A binder for this site on the ribosomal subunit interface protein from unclassified Hyphomonas had to cover exposed β-strands where acidic and basic side chains surround a few nonpolar ones. Burying such a surface costs hydration, which packing, hydrogen bonds and salt bridges must repay. Structures and changes in binding were all computed, with nothing measured in the lab.

Target sequence: MHIQINTDENVEGSEELSAHISTEIHTRLDRYSEHISRIEVHLSDGNADKSGAHDKRCLIEARIEGRQPEVASDEADTLEGAWSGAAKKLQHVLETTLGKRNHVKGAETIRTGEL

Starting sequence of the 72-residue minibinder: QSLEERLLKELLAAAKQAAKLGKSKREAKNFFHDYLAGTNPDAPEPLPKKLMRVMTVGEMMKKMMEEWKALQ

The two are predicted to dock like this:
Amino acid sequence: MHIQINTDENVEGSEELSAHISTEIHTRLDRYSEHISRIEVHLSDGNADKSGAHDKRCLIEARIEGRQPEVASDEADTLEGAWSGAAKKLQHVLETTLGKRNHVKGAETIRTGEL
Amino acid sequence: QSLEERLLKELLAAAKQAAKLGKSKREAKNFFHDYLAGTNPDAPEPLPKKLMRVMTVGEMMKKMMEEWKALQ
Repeated sequence: MHIQINTDENVEGSEELSAHISTEIHTRLDRYSEHISRIEVHLSDGNADKSGAHDKRCLIEARIEGRQPEVASDEADTLEGAWSGAAKKLQHVLETTLGKRNHVKGAETIRTGEL
Repeated sequence: QSLEERLLKELLAAAKQAAKLGKSKREAKNFFHDYLAGTNPDAPEPLPKKLMRVMTVGEMMKKMMEEWKALQ
């Protein structure tokens, strides 16, 4: 699973930020990693300097082998809130789209669905 | 009509809508970001997911910004 992180010109980017986001995405989406060829993360600042607004934005695209891509997005007061929220939403979308498939490669499959 | 031609038509329509609404450069970028997320109420119909196979989100964003700029 390849992860690419894009920031617009108004977003403070760094190798440390990119590594942090990549690590969390790997952790959240590991069970789907065999189905995902690529993740693109797009961070932007919709209205820098305004307080009280959700001005940080994140869109995450998962390119899935043999299927159309899935996308999720979120907005928050902080970059971490935006990308972490978008990652959680993407995880939910993938659980809905792929989670009902039998993930026979791990013990974490739907058969653990005490849920 | 190829899937690429259909996709480019949809991206141009989104760029035209942002221009029609008088979006600034930052606002247009946000408009296209939300369009691709499927959460923009002021945009044309959400992009069919089958067309998203043709280009990445990054490529589509760049194309829409280019088309929007050409309309200025």

Each mutant was made from the parent sequence, the best design up to that point, and compared with it. Edited residues belong to the binder and the residues they touch to the target.

The first mutant combined Arg26Gln, His33Asn and Ala37Pro in helix 2. His33 had rested against Arg57, Cys58 and Leu59, while Arg26 and Ala37 only grazed the target. Placed in the parent sequence, these edits shifted predicted binding very unfavorably. No reliable binding geometry emerged. Proline may have disrupted the helix, though the edits could not be judged separately.

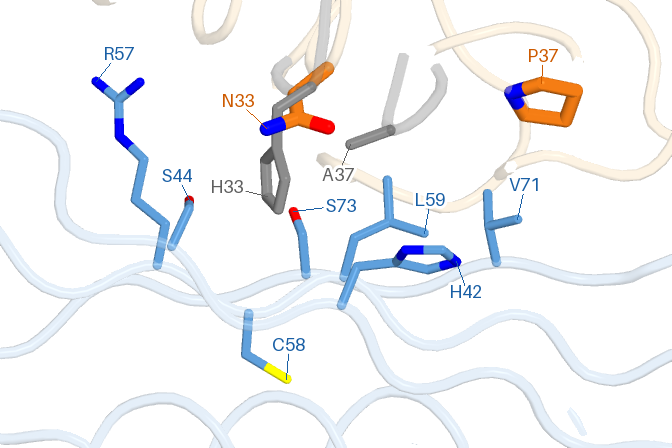
His33Asn and Ala37Pro are overlaid on the parent's pose near target Arg57, Leu59 and Val71, with old side chains gray, new ones orange and target residues blue. Dashes in these pictures mark polar contacts in a single prediction; the text counts only contacts that most of the models share.

His33Met came with the loop edits Thr39Val and Pro41Gln. His33 had lain on Arg57, Cys58 and Leu59, Thr39 had brushed Ser73, and Pro41 had no lasting contact. The edits rendered the binder stickier in the model, and all were carried forward. Met33 packed against His42, Ser44, Arg57 and Cys58, while the loop positions stayed peripheral. Binder Lys29 switched its salt bridge from target Glu9 to Asp8, and binder Asn30 gained a hydrogen bond to target Ser44. Flexible methionine plausibly fitted across the strands better, but no mutant isolated its gain over histidine.

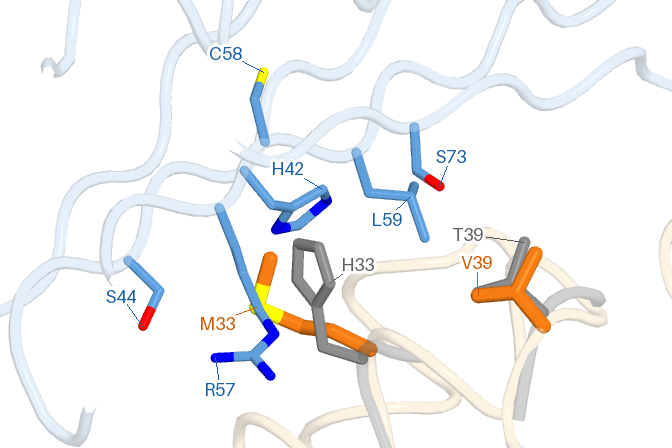
His33Met and Thr39Val are shown with target His42, Ser44, Arg57, Cys58, Leu59 and Ser73.

Glu27Leu replaced a helix 2 residue that leaned on Asn47. On this prediction, binding would be about the same, so the parent sequence stayed. Leu27 made no persistent contact, suggesting that the Asn47 contact mattered little.

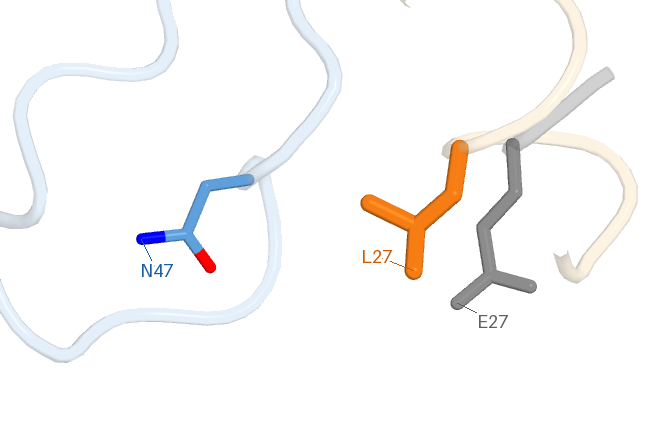
Glu27Leu is shown beside target Asn47.

Asn30Arg, Met52Phe and Met55Gly were tested together. Asn30 had hydrogen-bonded to Ser44 and packed on Arg57. Both methionines had made backbone hydrogen bonds with Arg63, and Met52 also covered Pro69 and Val71. This mutant's computed binding was far weaker than the parent's. Arg30 put positive charge beside Arg57, and although Phe52 kept its packing, binder positions 52, 53 and 55 all lost their bonds to target Arg63. Repulsion and a looser backbone could both have contributed.

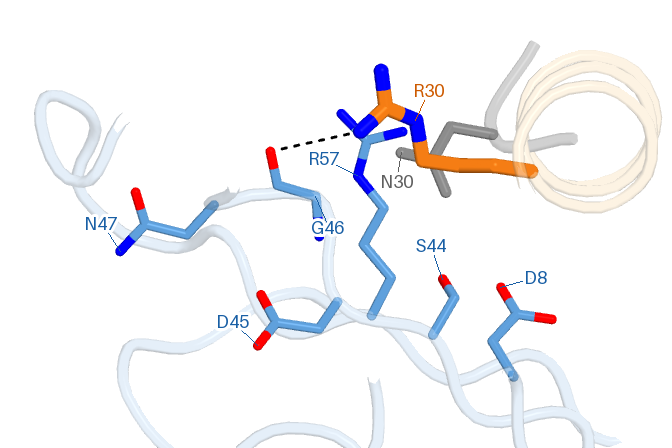
Asn30Arg is shown near target Asp8, Ser44 and Arg57.

Met33Ser shortened the side chain spanning His42, Ser44, Arg57 and Cys58. Following this edit, predicted binding was greatly reduced. Ser33 hardly reached Arg57 and Leu59, and binder Asn30 traded its bond to target Ser44 for one to Arg57. Serine was probably too small to cover this patch.

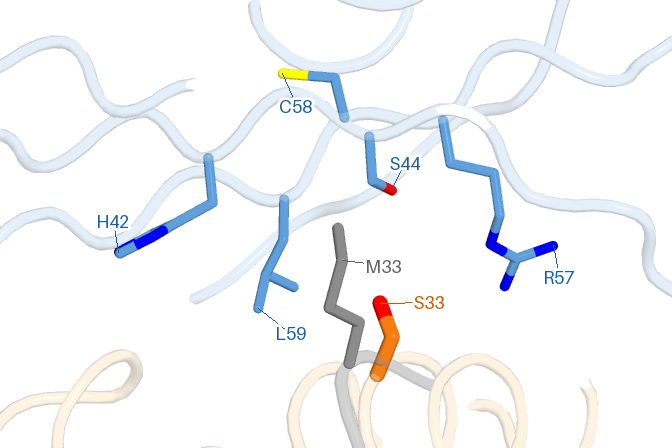
Met33Ser is shown against target His42, Ser44, Arg57, Cys58 and Leu59.

Another mutant carried Glu27Ser, Asp34Ser and Val57Pro. Glu27 had touched Asn47, and Asp34 had formed a salt bridge with Arg57. Val57, in helix 4, had packed on His42, Leu59 and Glu61, with a backbone hydrogen bond to Glu61. Against the target, this form was predicted to perform far worse than the parent. The model could not place it with confidence. Serine lacks aspartate's charge and proline lacks a backbone NH, so either substitution may have removed an anchor.

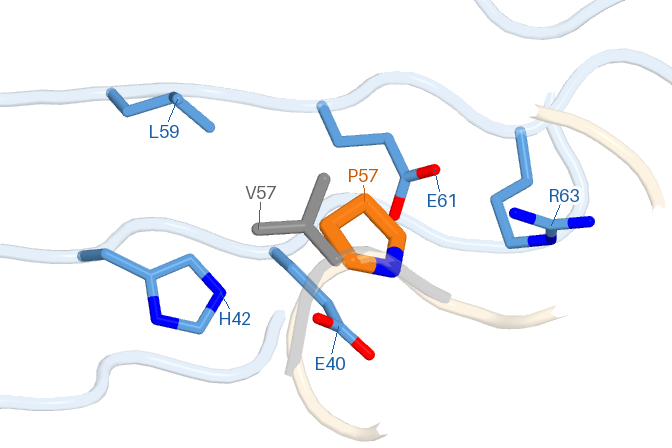
Val57Pro is overlaid on the parent's pose near target His42, Leu59 and Glu61.

Asp34Asn neutralized a residue that paired with Arg57 but also lay near the like-charged Glu75. In the parent sequence, it shifted modelled binding unfavorably. Asn34 still hydrogen-bonded to Arg57, so the salt bridge was apparently worth more than any relief from repulsion.

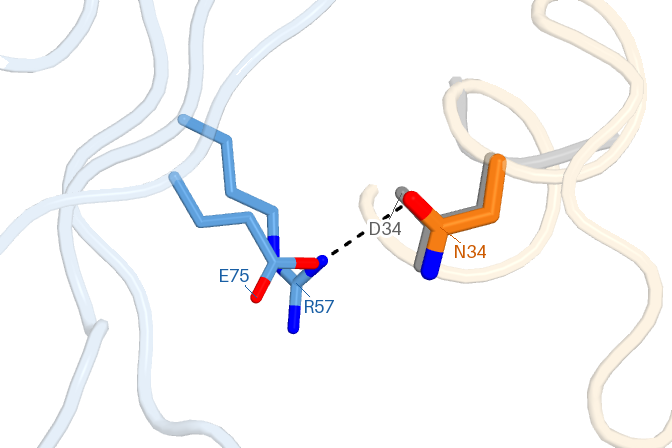
Asp34Asn is shown with target Arg57 and Glu75.

Asp42Glu lengthened a loop residue that had no regular partner on the target. It made the binder stickier by prediction and joined the parent sequence. Glu42 found no regular partner either, so the contacts did not explain the gain.

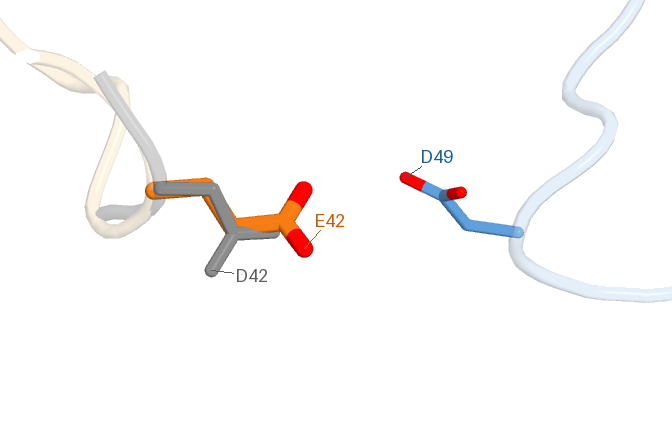
Asp42Glu is shown with target Asp49.

Val54Ile enlarged a helix 3 residue with no sustained target contact. On this prediction, binding would be much weaker. Ile54 also stayed off the target, but binder Lys49 lost its salt bridge to target Glu70, and binder Arg53 and Met55 lost their backbone bonds to target Arg63. The extra bulk may have displaced this stretch of the binder.

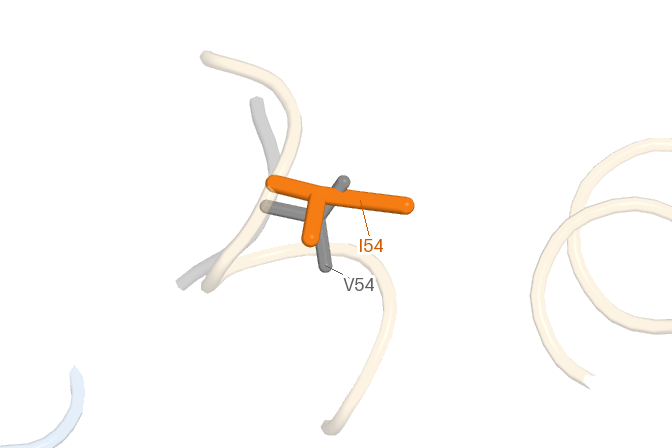
Val54Ile is shown with no target residue near enough to draw.

Glu27Phe accompanied Lys50Met and Arg53Pro in helix 3. Glu27 by then had no stable contact, Lys50 skimmed Gln68, and Arg53 packed on Arg67 and Gln68 while its backbone bonded to Arg63. The mutant's computed binding was weaker than the parent's. Phe27 and Met50 added no firm contacts, and Pro53 kept the backbone bond while packing on Gln68 and Pro69. Binder Lys49 lost target Glu70 and binder Met52 lost its bond to target Arg63, perhaps because proline distorted the helix.

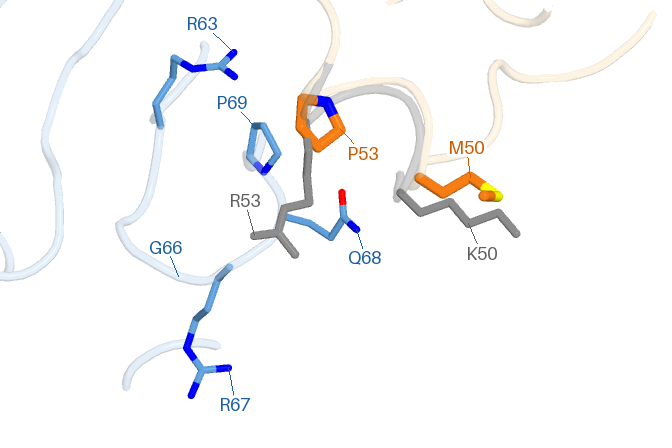
Arg53Pro and Lys50Met are shown with target Arg63, Arg67, Gln68 and Pro69.

Arg26Lys, Met33Phe and Thr56Ser came as a set. Arg26 had rested on Gly46 and Met33 on the patch around His42 and Arg57. Thr56, in a loop, had hydrogen-bonded to Glu40 and packed on Glu40 and Arg63. Following these edits, modelled binding was reduced. Lys26 moved to Ala48, Phe33 additionally reached Leu59, and Ser56 kept the hydrogen bond without the packing. Binder Asn30 let go of target Ser44. A rigid ring or the missing threonine methyl could have been responsible.

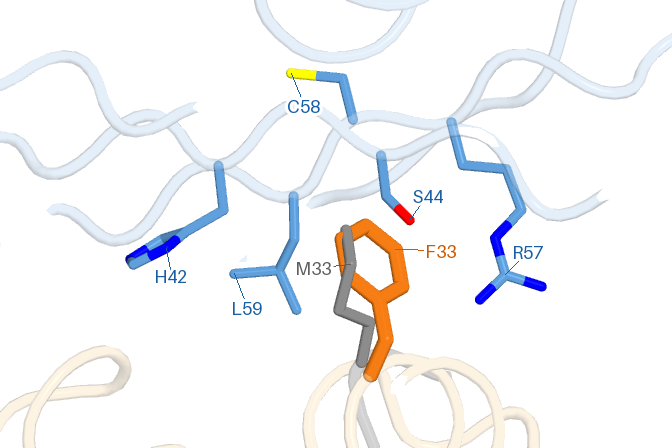
Met33Phe is shown over target His42, Ser44, Arg57, Cys58 and Leu59.

Thr56Arg alone replaced the threonine that bonded to Glu40 and packed against Arg63. This form was expected to bind worse than the parent. Arg56 packed on Glu40 without the hydrogen bond and approached the like-charged Arg38, while binder Met52 and Met55 lost their bonds to target Arg63. A long cation seemed ill suited to a spot flanked by arginines.

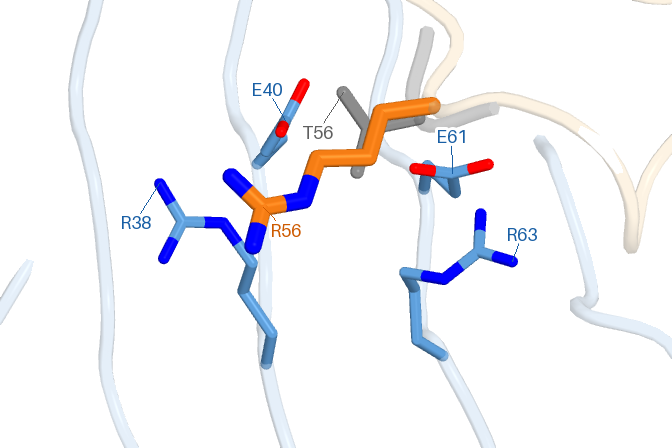
Thr56Arg is shown among target Arg38, Glu40, Glu61 and Arg63.

Leu36Ala, Met52Gln and Arg53His were combined. Leu36 had lightly touched Leu59 and Val71. Met52 had packed on Pro69 and Arg53 on Arg67 and Gln68, both with backbone bonds to Arg63. Introduced into the parent sequence, the edits moved predicted binding unfavorably. Ala36 remained marginal and His53 gained a hydrogen bond to Gln68, but binder Gln52 and Met55 lacked the bonds to target Arg63, and binder Thr56 lost its bond to target Glu40. Those losses probably outweighed the new contacts.

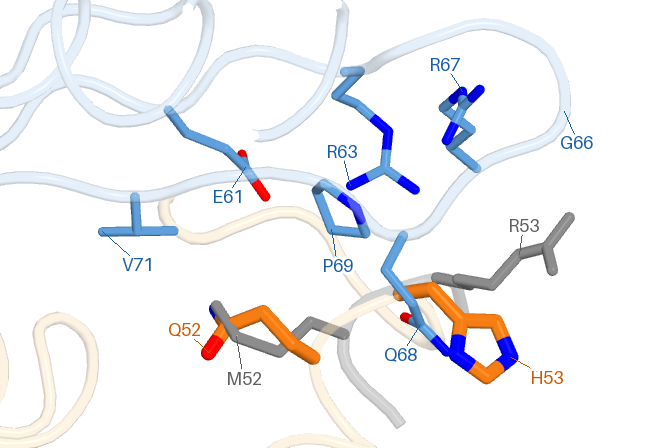
Arg53His and Met52Gln are shown near target Arg63, Gln68, Pro69 and Val71.

Glu42Arg came with Thr56Ala and Val57Ile. Glu42 had no consistent contact, Thr56 held Glu40 and Arg63, and Val57 sat on His42, Leu59 and Glu61. The edits left the binder far less sticky in the model. Arg42 stayed unpaired, Ala56 lost the hydrogen bond and most packing, and Ile57 kept its backbone bond but exchanged His42 for Glu40. Losing the threonine hydroxyl was a plausible cause, though not an isolated one.

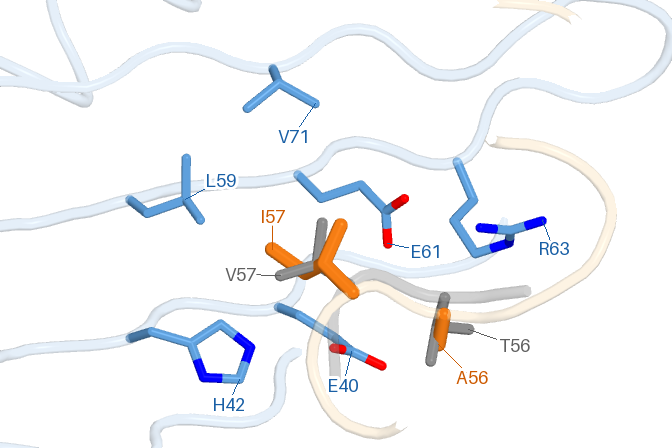
Val57Ile and Thr56Ala are shown with target Glu40, His42, Leu59, Glu61 and Arg63.

Met33Trp put a large ring where methionine had covered His42, Ser44, Arg57 and Cys58. On this prediction, binding would be far weaker. Trp33 kept those contacts and added Leu59, but binder Asn30 lost its bond to target Ser44, and binder Thr56 and Gly58 lost theirs to target Glu40. The indole may have propped the surfaces apart.

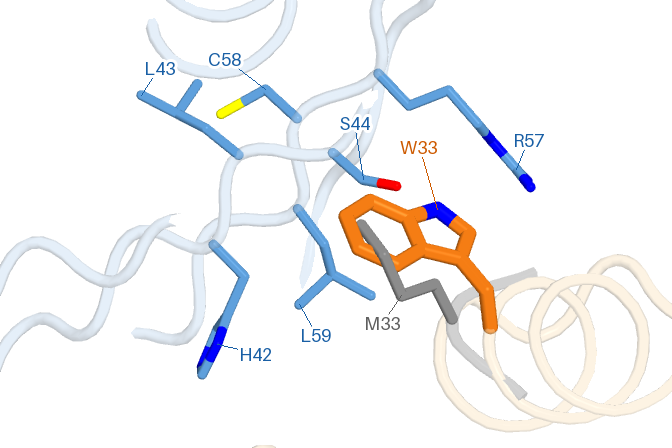
Met33Trp is shown against target His42, Ser44, Arg57, Cys58 and Leu59.

Lys49Val removed a helix 3 side chain that packed on Gln68 and formed a salt bridge with Glu70. The mutant's computed binding was much weaker than the parent's. Val49 scarcely touched Gln68, and binder Thr56 lost its bond to target Glu40. Valine presumably lacked both the reach and the charge needed here.

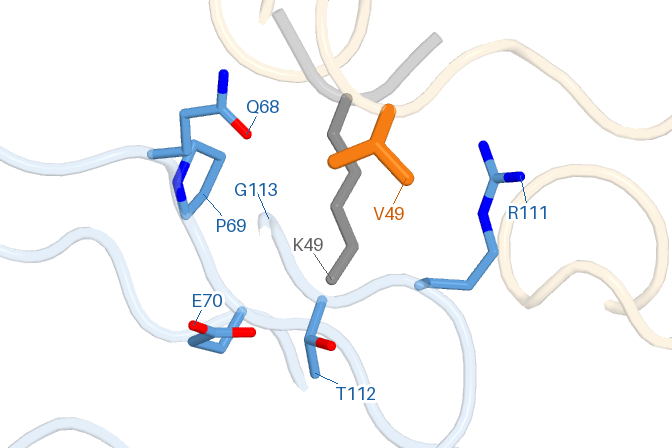
Lys49Val is shown with target Gln68, Pro69 and Glu70.

The best design overall carried His33Met, Thr39Val, Pro41Gln and Asp42Glu. It had a confidently modelled interface and was predicted to bind far better than the starting design.

Final sequence: QSLEERLLKELLAAAKQAAKLGKSKREAKNFFMDYLAGVNQEAPEPLPKKLMRVMTVGEMMKKMMEEWKALQ

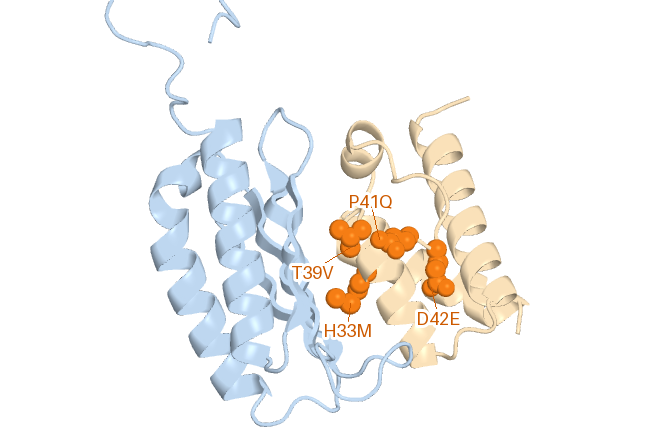
The final complex is shown with the target pale blue, the binder pale orange and side chains that differ from the start as orange spheres.

For this target, the predictions favored a flexible, medium-sized nonpolar side chain at binder position 33, where methionine outperformed both serine and tryptophan. They favored complementary charges, with binder Asp34 against target Arg57 and binder Lys49 against target Glu70, and a small hydroxyl-bearing residue, threonine, at binder position 56 against target Glu40. The best model also used binder Asn30 to bond with target Ser44 and binder Val57 to pack on target His42, Leu59 and Glu61, although neither was edited alone. Backbone bonds from binder positions 52, 53 and 55 to target Arg63 were often lost in weaker predictions and appeared worth preserving, as did the unexplained benefit of binder Glu42. The predictions disfavored extra bulk at binder position 54 and cations beside the target's arginines and, less certainly because other edits came with them, prolines in the contacting helices.